The target is a minor capsid protein from Priestia, possibly a single domain of it.

Target sequence: MSIQDFIKFLKSFVSTPLYPNAFPATAPKQSIMVEVGQGLGSRGSISDVTLTLTVRAEQMGKAESISKDVINKLDGLTDEPIGESGQIVLIKSQQLVPSYLGKSDSDNHYYMNNFRVLVND

Starting nanobody, numbered sequentially along the chain: QVQLQESGGGLVQAGGSLRLSCAASGSYSSDNIMTWYRQAPGKQREWVATMNSDAILTYASSVEGRFTLSRDNAKNTVYLQMNSLKPEDTAVYYCNLRDGKRKYWGQGTQVTVSS

Computed backbone of the complex, before any changes:
């Protein structure tokens, strides 16, 4: 299960542009960085991973609004396809509200959301 | 509630084309997500393509470049144009509508691609 498989999956639910592991210089001001990390490890065919979505925008209210929408759309998802043969068993938000990370020198505001994701692949 | 009806399946030779339709009726939000799945006998259901609520399209790698999603809002119908069909595309094709956390399924339409 690659980060590109997660990007494709997320596009079903999130319309804000998504980028793996970094905000490239060409990314729009309003965009989301996607990171996939190890969770509690594998058990049989099920992998436990952490999905981290970092939202940025030039307005704090906009960055927060996008971040809240992401939680609302992803939290509690079950039985969703991912990749060629994988299945999202469960996505659970690790937060009730987005975590504010601050403002950059370029006036972008950042919010972070962590999700626990169980994948059957 | 929501009802989905697939149509347009049939028998076609390899290299041919078919267009599947998924007509939706009932009460559902405009923020819905429409997804095509397929299932061959004895295999798990496979994701094919998705149109999200803002009409962003995503495709499984096995069909990308050959299949195209589109929508006719006047008819509440989503289409799957299937070109350059291969025997491996033989399956029952199901449409799915997600409205929030609720998922609705059609009954499916058979696609058979002969070599």
């Amino acid at each position: 299960m690659s980060i590109q498989d997660f990007i494709k999956f997320l596009k079903s639910f999130v319309s804000t542009p998504l980028y793996p592991n970094a905000f490239p210089a060409t990314a729009p001001k309003q965009s989301i960085m996607v990171e996939v990390g190890q969770g509690l490890g594998s058990r049989g065919s099920i992998s436990d991973v952490t999905l981290t979505l970092t939202v940025r925008a030039e307005q704090m209210g906009k960055a927060e609004s996008i971040s809240k929408d992401v939680i609302n759309k992803l939290d509690g998802l079950t039985d969703e396809p991912i990749g060629e043969s994988g299945q999202i068993v469960l996505i659970k938000s690790q937060q009730l509200v987005p975590s504010y990370l601050g403002k950059s020198d370029s006036d972008n505001h950042y919010y972070m959301n962590n999700f626990r994701v169980l994948v059957n692949d | 509630q929501v009802q989905l009806q697939e149509s347009g399946g049939g028998l076609v030779q390899a290299g041919g084309s078919l267009r599947l339709s998924c007509a939706a009726s009932g009460s559902y939000s405009s923020d819905n997500i429409m997804t095509w799945y397929r299932q061959a006998p004895g295999k798990q259901r496979e994701w094919v393509a998705t149109m999200n609520s803002d009409a962003i399209l995503t495709y499984a790698s096995s069909v990308e470049g050959r299949f195209t999603l589109s929508r006719d809002n006047a008819k509440n119908t989503v289409y799957l144009q299937m070109n350059s069909l291969k025997p491996e595309d033989t399956a029952v094709y199901y449409c799915n509508l997600r409205d929030g956390k609720r998922k609705y399924w059609g009954q499916g339409t058979q696609v058979t691609v002969s070599s």

All structures and binding outcomes here are predicted by computation, and none is measured.

The first candidate carries Y59→L in the binder's CDR2, where the tyrosine's backbone hydrogen-bonds to target K8. With leucine installed, the nanobody is predicted to be an inferior binder. The backbone bond survives and a few contacts appear elsewhere, so the contacts do not explain the decline. The starting sequence remains the best design so far.

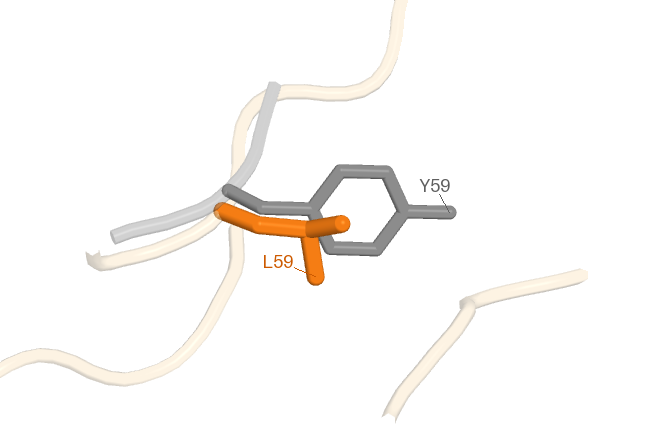
Y59→L has no target residue near enough to draw; close-ups show the old side chain in gray, the new in orange and target residues in blue. Throughout, dashed lines are the polar contacts of just the one model drawn; the text follows the consensus of the predictions, so the two can differ.

Next comes I56→P, replacing a CDR2 isoleucine that rests against target S15. The predicted result is a major setback. No reliable bound arrangement emerges, perhaps because proline shortens the side chain's reach and constrains the loop.

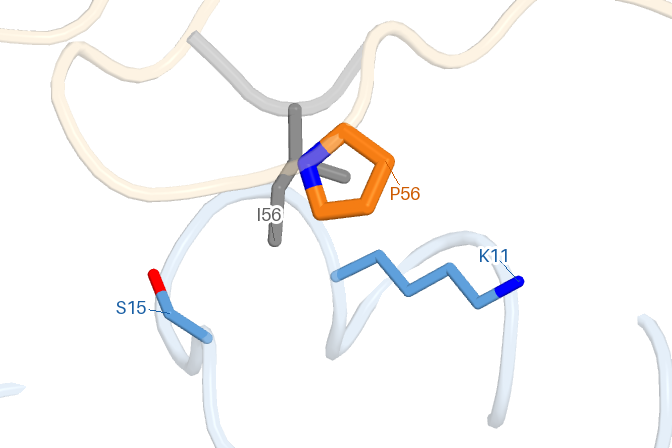
I56→P is overlaid on the earlier pose, beside target K11 and S15.

In CDR3, R98→K changes an arginine that lies against target F13 and forms a salt bridge with target E80. The modeled complex is strongly destabilized. Lysine keeps both interactions, while binder K103 trades its bonds to target D79 for one to the target's T78 backbone. Positive charge alone appears insufficient, and arginine's broad, flat guanidinium group may fit better.

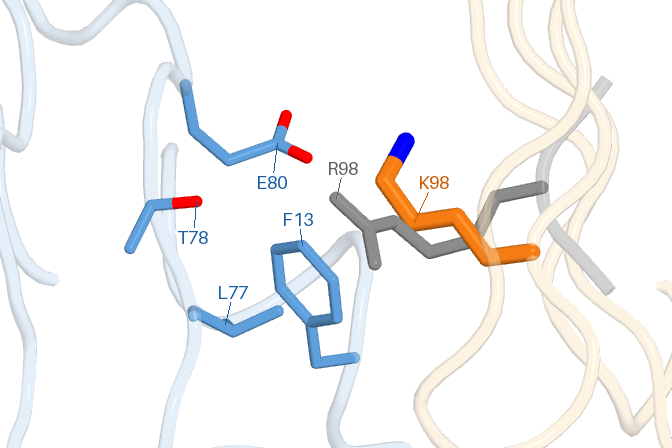
R98→K is shown with target F13, L77, T78 and E80.

R98→Q puts a neutral amide in place of the same arginine, between target F13 and E80. The model estimates that binding is greatly diminished. It finds no convincing pose. Glutamine is shorter and cannot form a salt bridge, so it probably lacks both the shape and the charge that suit this site.

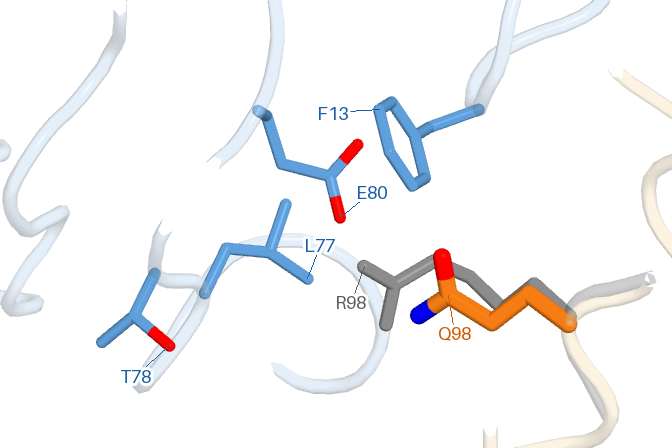
R98→Q is overlaid on the earlier pose, near target F13, L77, T78 and E80.

The mutation I33→P alters a CDR1 residue that packs against target F13. This candidate is expected to be a far inferior binder. Its placement on the target becomes uncertain, plausibly because proline gives up isoleucine's branched hydrophobic surface and removes a backbone hydrogen-bond donor.

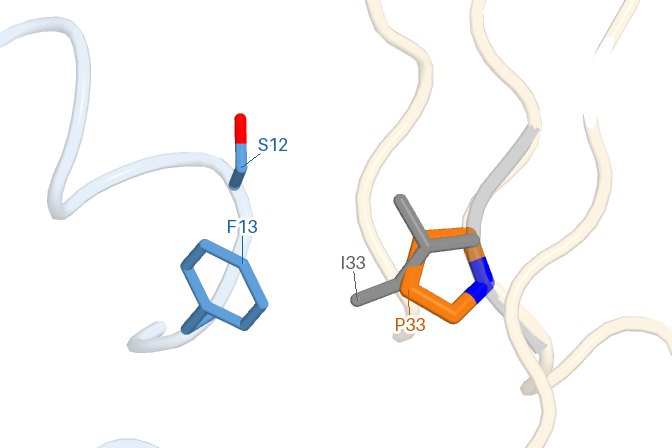
I33→P is overlaid on the earlier pose, next to target S12 and F13.

Back in CDR2, D54→W replaces an aspartate that touches and hydrogen-bonds to target S15. In prediction, this is a severe setback. The candidate has no dependable docking position. A bulky indole is probably a poor substitute for a compact hydrogen-bond acceptor beside the serine.

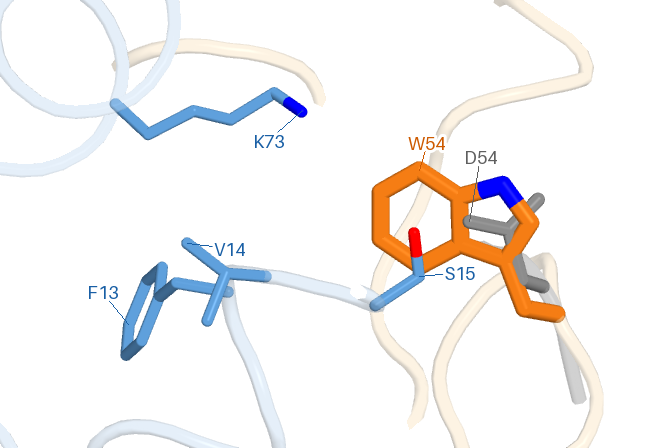
D54→W appears with target F13, V14, S15 and K73.

With I33→E, a charged residue takes the place of the binder's isoleucine against target F13. When this is modeled, the complex is greatly destabilized. No trustworthy pose is found. As with proline, losing the hydrophobic contact may be responsible, and a carboxylate is costly to bury against an aromatic ring.

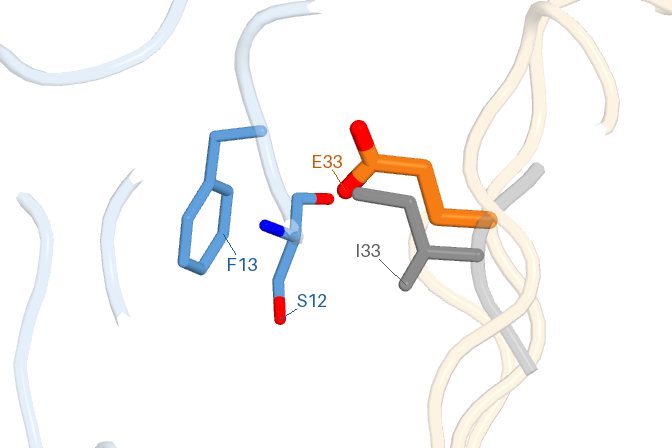
I33→E appears with target S12 and F13.

T50→S removes a methyl group from a CDR2 threonine that sits against target S12. The model estimates diminished binding. Serine only grazes S12, and the salt bridges from binder E64 to target K8 and binder K103 to target D79 disappear, although binder D31 gains one to target K73. The methyl group probably helps seat the binder on this helix.

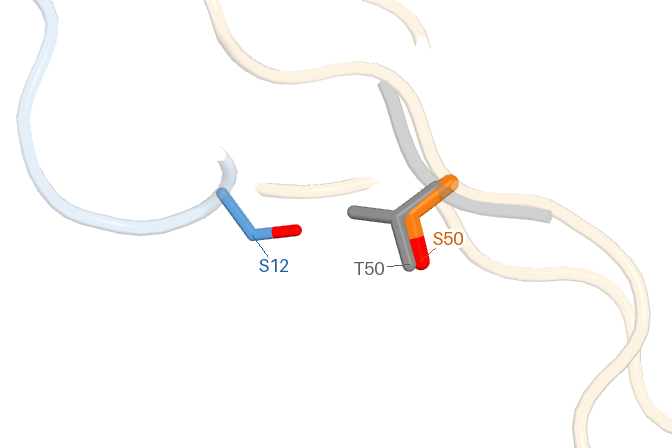
T50→S is shown beside target S12.

The CDR1 mutation T35→L enlarges a residue with no steady target contact. With it installed, the nanobody is predicted to be a superior binder. Leucine just brushes target S12, and binder T50 gains a hydrogen bond to that serine. Binder K103 switches its backbone partner from target D79 to T78, while binder W47 and R98 lose their packing on target P81 and F13, respectively. The mixed changes leave the cause unclear, though leucine may fill spare room near S12. This becomes the best design so far.

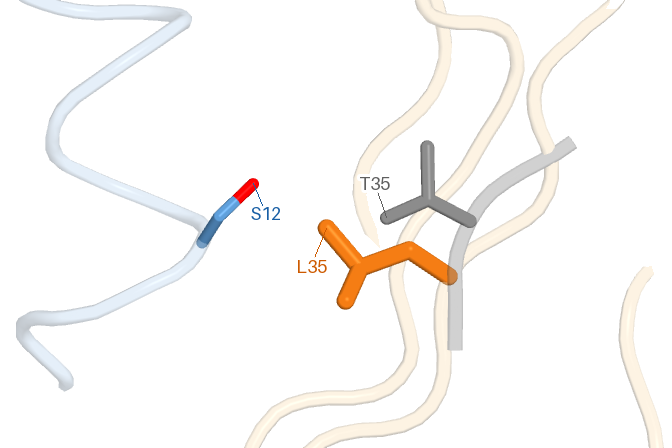
T35→L is shown beside target S12.

Y59→L is now tried alongside binder L35, again replacing the tyrosine whose backbone bonds to target K8. The computed outcome is a large setback. That bond persists and binder W47 regains contact with target P81, which offers no explanation. Taken with the earlier leucine candidate, this suggests that the aromatic ring supports the binder's own structure.

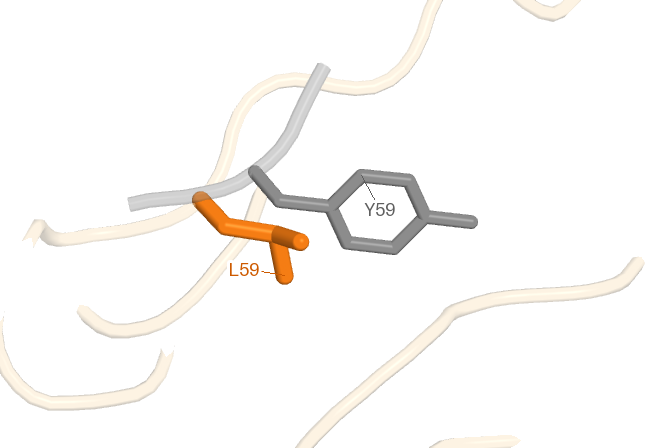
Y59→L is shown in the L35 design, with no target residue near enough to draw.

K101→Y replaces a CDR3 lysine that hydrogen-bonds to the backbone of target N72, K73 and D75. The modeled complex is badly destabilized. The binder no longer settles into a credible position. Lysine's flexible ammonium tip suits the carbonyls exposed at the end of a helix, an arrangement that a rigid, neutral tyrosine probably cannot match.

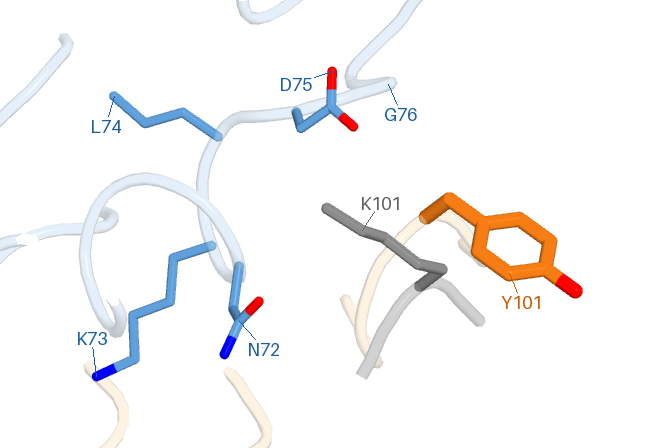
K101→Y is shown along target residues N72 to G76.

I56→G removes the binder side chain that leans on target S15. By the model's estimate, binding falls sharply. The bound pose is again uncertain. Glycine loosens a backbone whereas proline stiffens it, so their shared result suggests that isoleucine's bulk matters here.

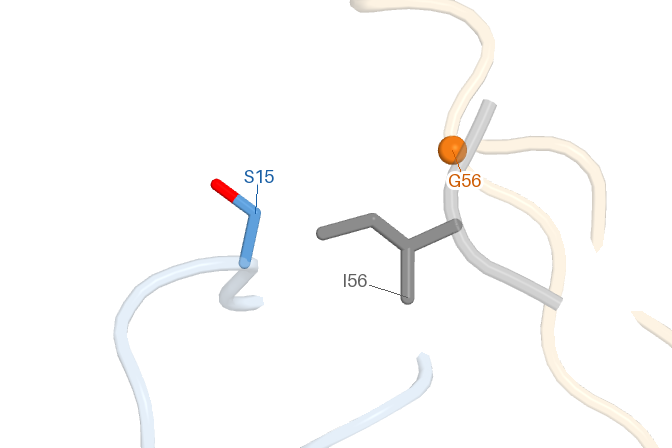
I56→G appears with target S15.

T50→M lengthens the binder residue that now both packs against and hydrogen-bonds to target S12. The candidate is expected to prove a much inferior binder. No reliable complex is obtained. Methionine lacks the hydroxyl and may crowd the helix; together with the serine result, this points to a site sized for threonine.

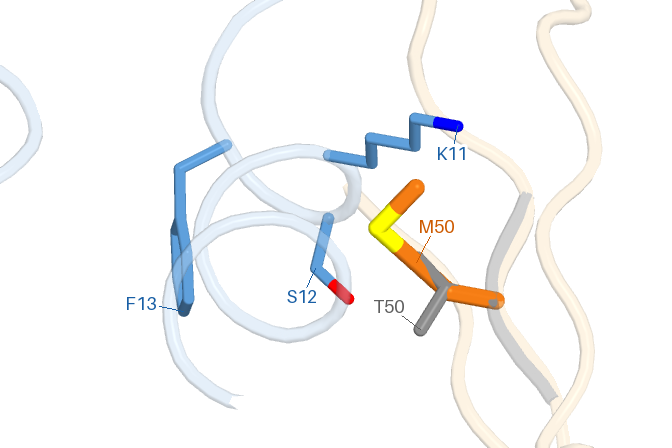
T50→M is overlaid on the earlier pose, facing target K11, S12 and F13.

In CDR2, N52→Y replaces an asparagine that hydrogen-bonds to target S15. The prediction is a major setback. The model cannot place this candidate with confidence, possibly because tyrosine is too long for the space where the target's helix turns into a loop.

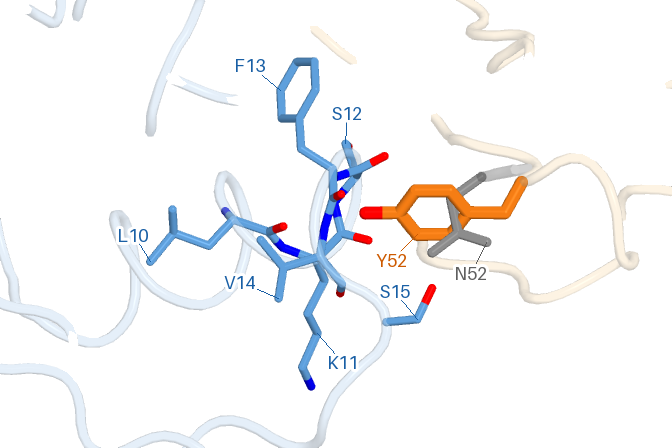
N52→Y is overlaid on the earlier pose, along target residues L10 to S15.

Next door, S53→Q extends a binder serine that only skims target K73. When this is modeled, the complex is stabilized. Glutamine hydrogen-bonds to the backbone of target F13, while binder Y37 gains a hydrogen bond to target E80 and binder W47 packs against target K8. The longer polar side chain probably reaches partners that serine cannot. Q53 joins L35 in the best design so far.

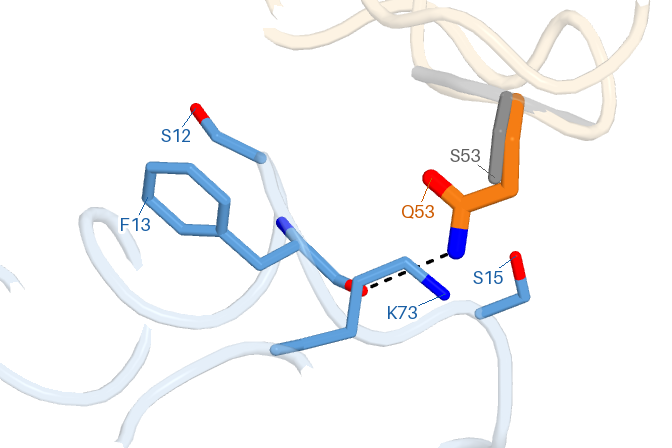
S53→Q is shown with target S12, F13, S15 and K73.

D54→S shortens and neutralizes the binder aspartate that rests on and hydrogen-bonds to target S15. The model estimates weaker binding. Serine keeps the hydrogen bond but loses the packing, and added contacts from binder N52 and R98 apparently do not compensate. Since tryptophan also fares poorly, aspartate's intermediate size or its charge may be what suits this position.

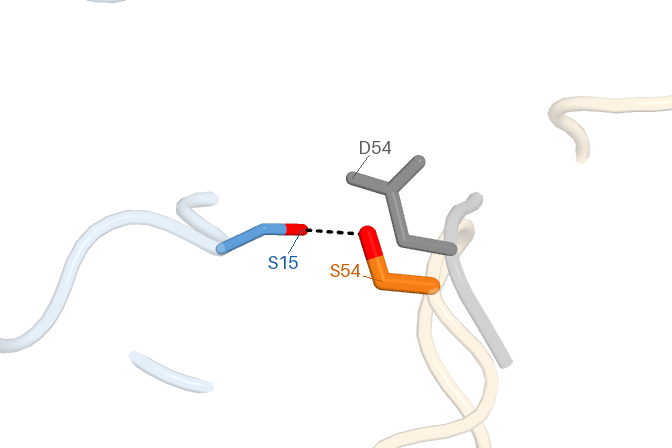
D54→S is shown beside target S15.

N52→H places an imidazole ring where the binder's asparagine hydrogen-bonds to target S15. With histidine installed, the nanobody is predicted to be a superior binder. The ring gives up that bond and lies against target F13, V14 and S15. Binder L35 now packs on target S12, and binder Q44 meets target P81 and S85, while binder Y37 loses target E80 and P81, and binder T50 loses a hydrogen bond to target S12. Histidine may add contact surface without tyrosine's excess length, although tyrosine was tried before Q53 was present. The mutation is kept.

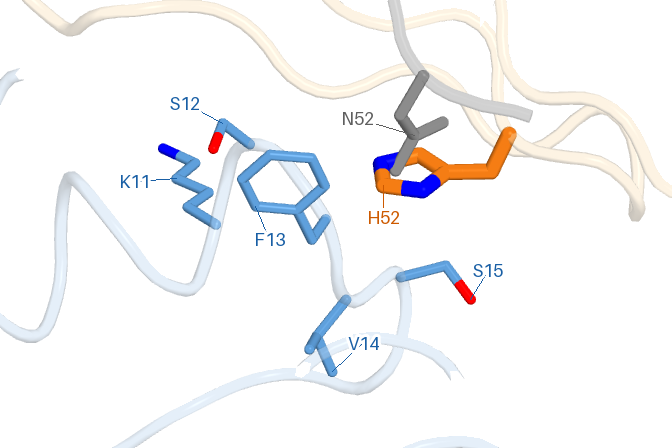
N52→H is shown along target residues K11 to S15.

The best design overall combines T35→L, N52→H and S53→Q. It is predicted to bind far better than the starting nanobody, with a confidently modeled interface.

Final sequence: QVQLQESGGGLVQAGGSLRLSCAASGSYSSDNIMLWYRQAPGKQREWVATMHQDAILTYASSVEGRFTLSRDNAKNTVYLQMNSLKPEDTAVYYCNLRDGKRKYWGQGTQVTVSS

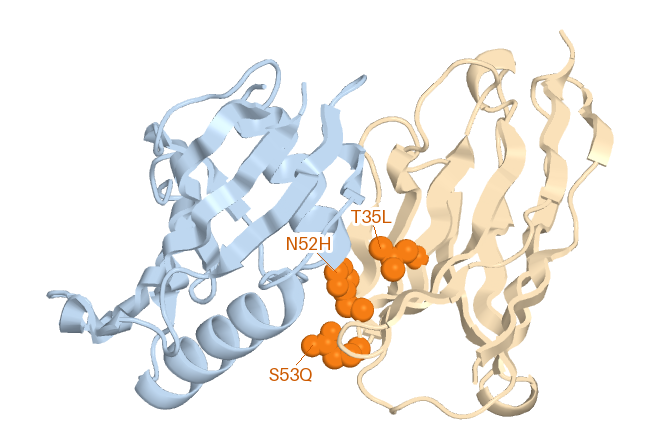
The final complex shows the target in pale blue, the binder in pale orange and the mutated side chains as orange spheres.

The predictions favor a binder that fits closely along the target from K8 to S15. On the binder, that means leucine at 35 and threonine at 50 against target S12, a compact histidine ring at 52 over target F13 to S15, and aspartate at 54 and isoleucine at 56 beside target S15. Binder position 53 benefits from a longer polar side chain, and in the final model its glutamine bonds to target D69 and K73. Binder I33, which ends up against target K73, and binder Y59 are best retained.

In CDR3, the models favor arginine at 98 for target F13 and E80, and lysine at 101 for the target backbone at N72 and D75. Binder K103 also pairs with target E80, though no mutation tests it. The changes to avoid are proline at binder positions 33 or 56, glutamate at 33, glycine at 56, resizing T50, large aromatics at 52, 54 or 101, and even mild-looking swaps such as R98→K, D54→S and Y59→L. The predicted gains come from modestly enlarging side chains that appear to have room to grow.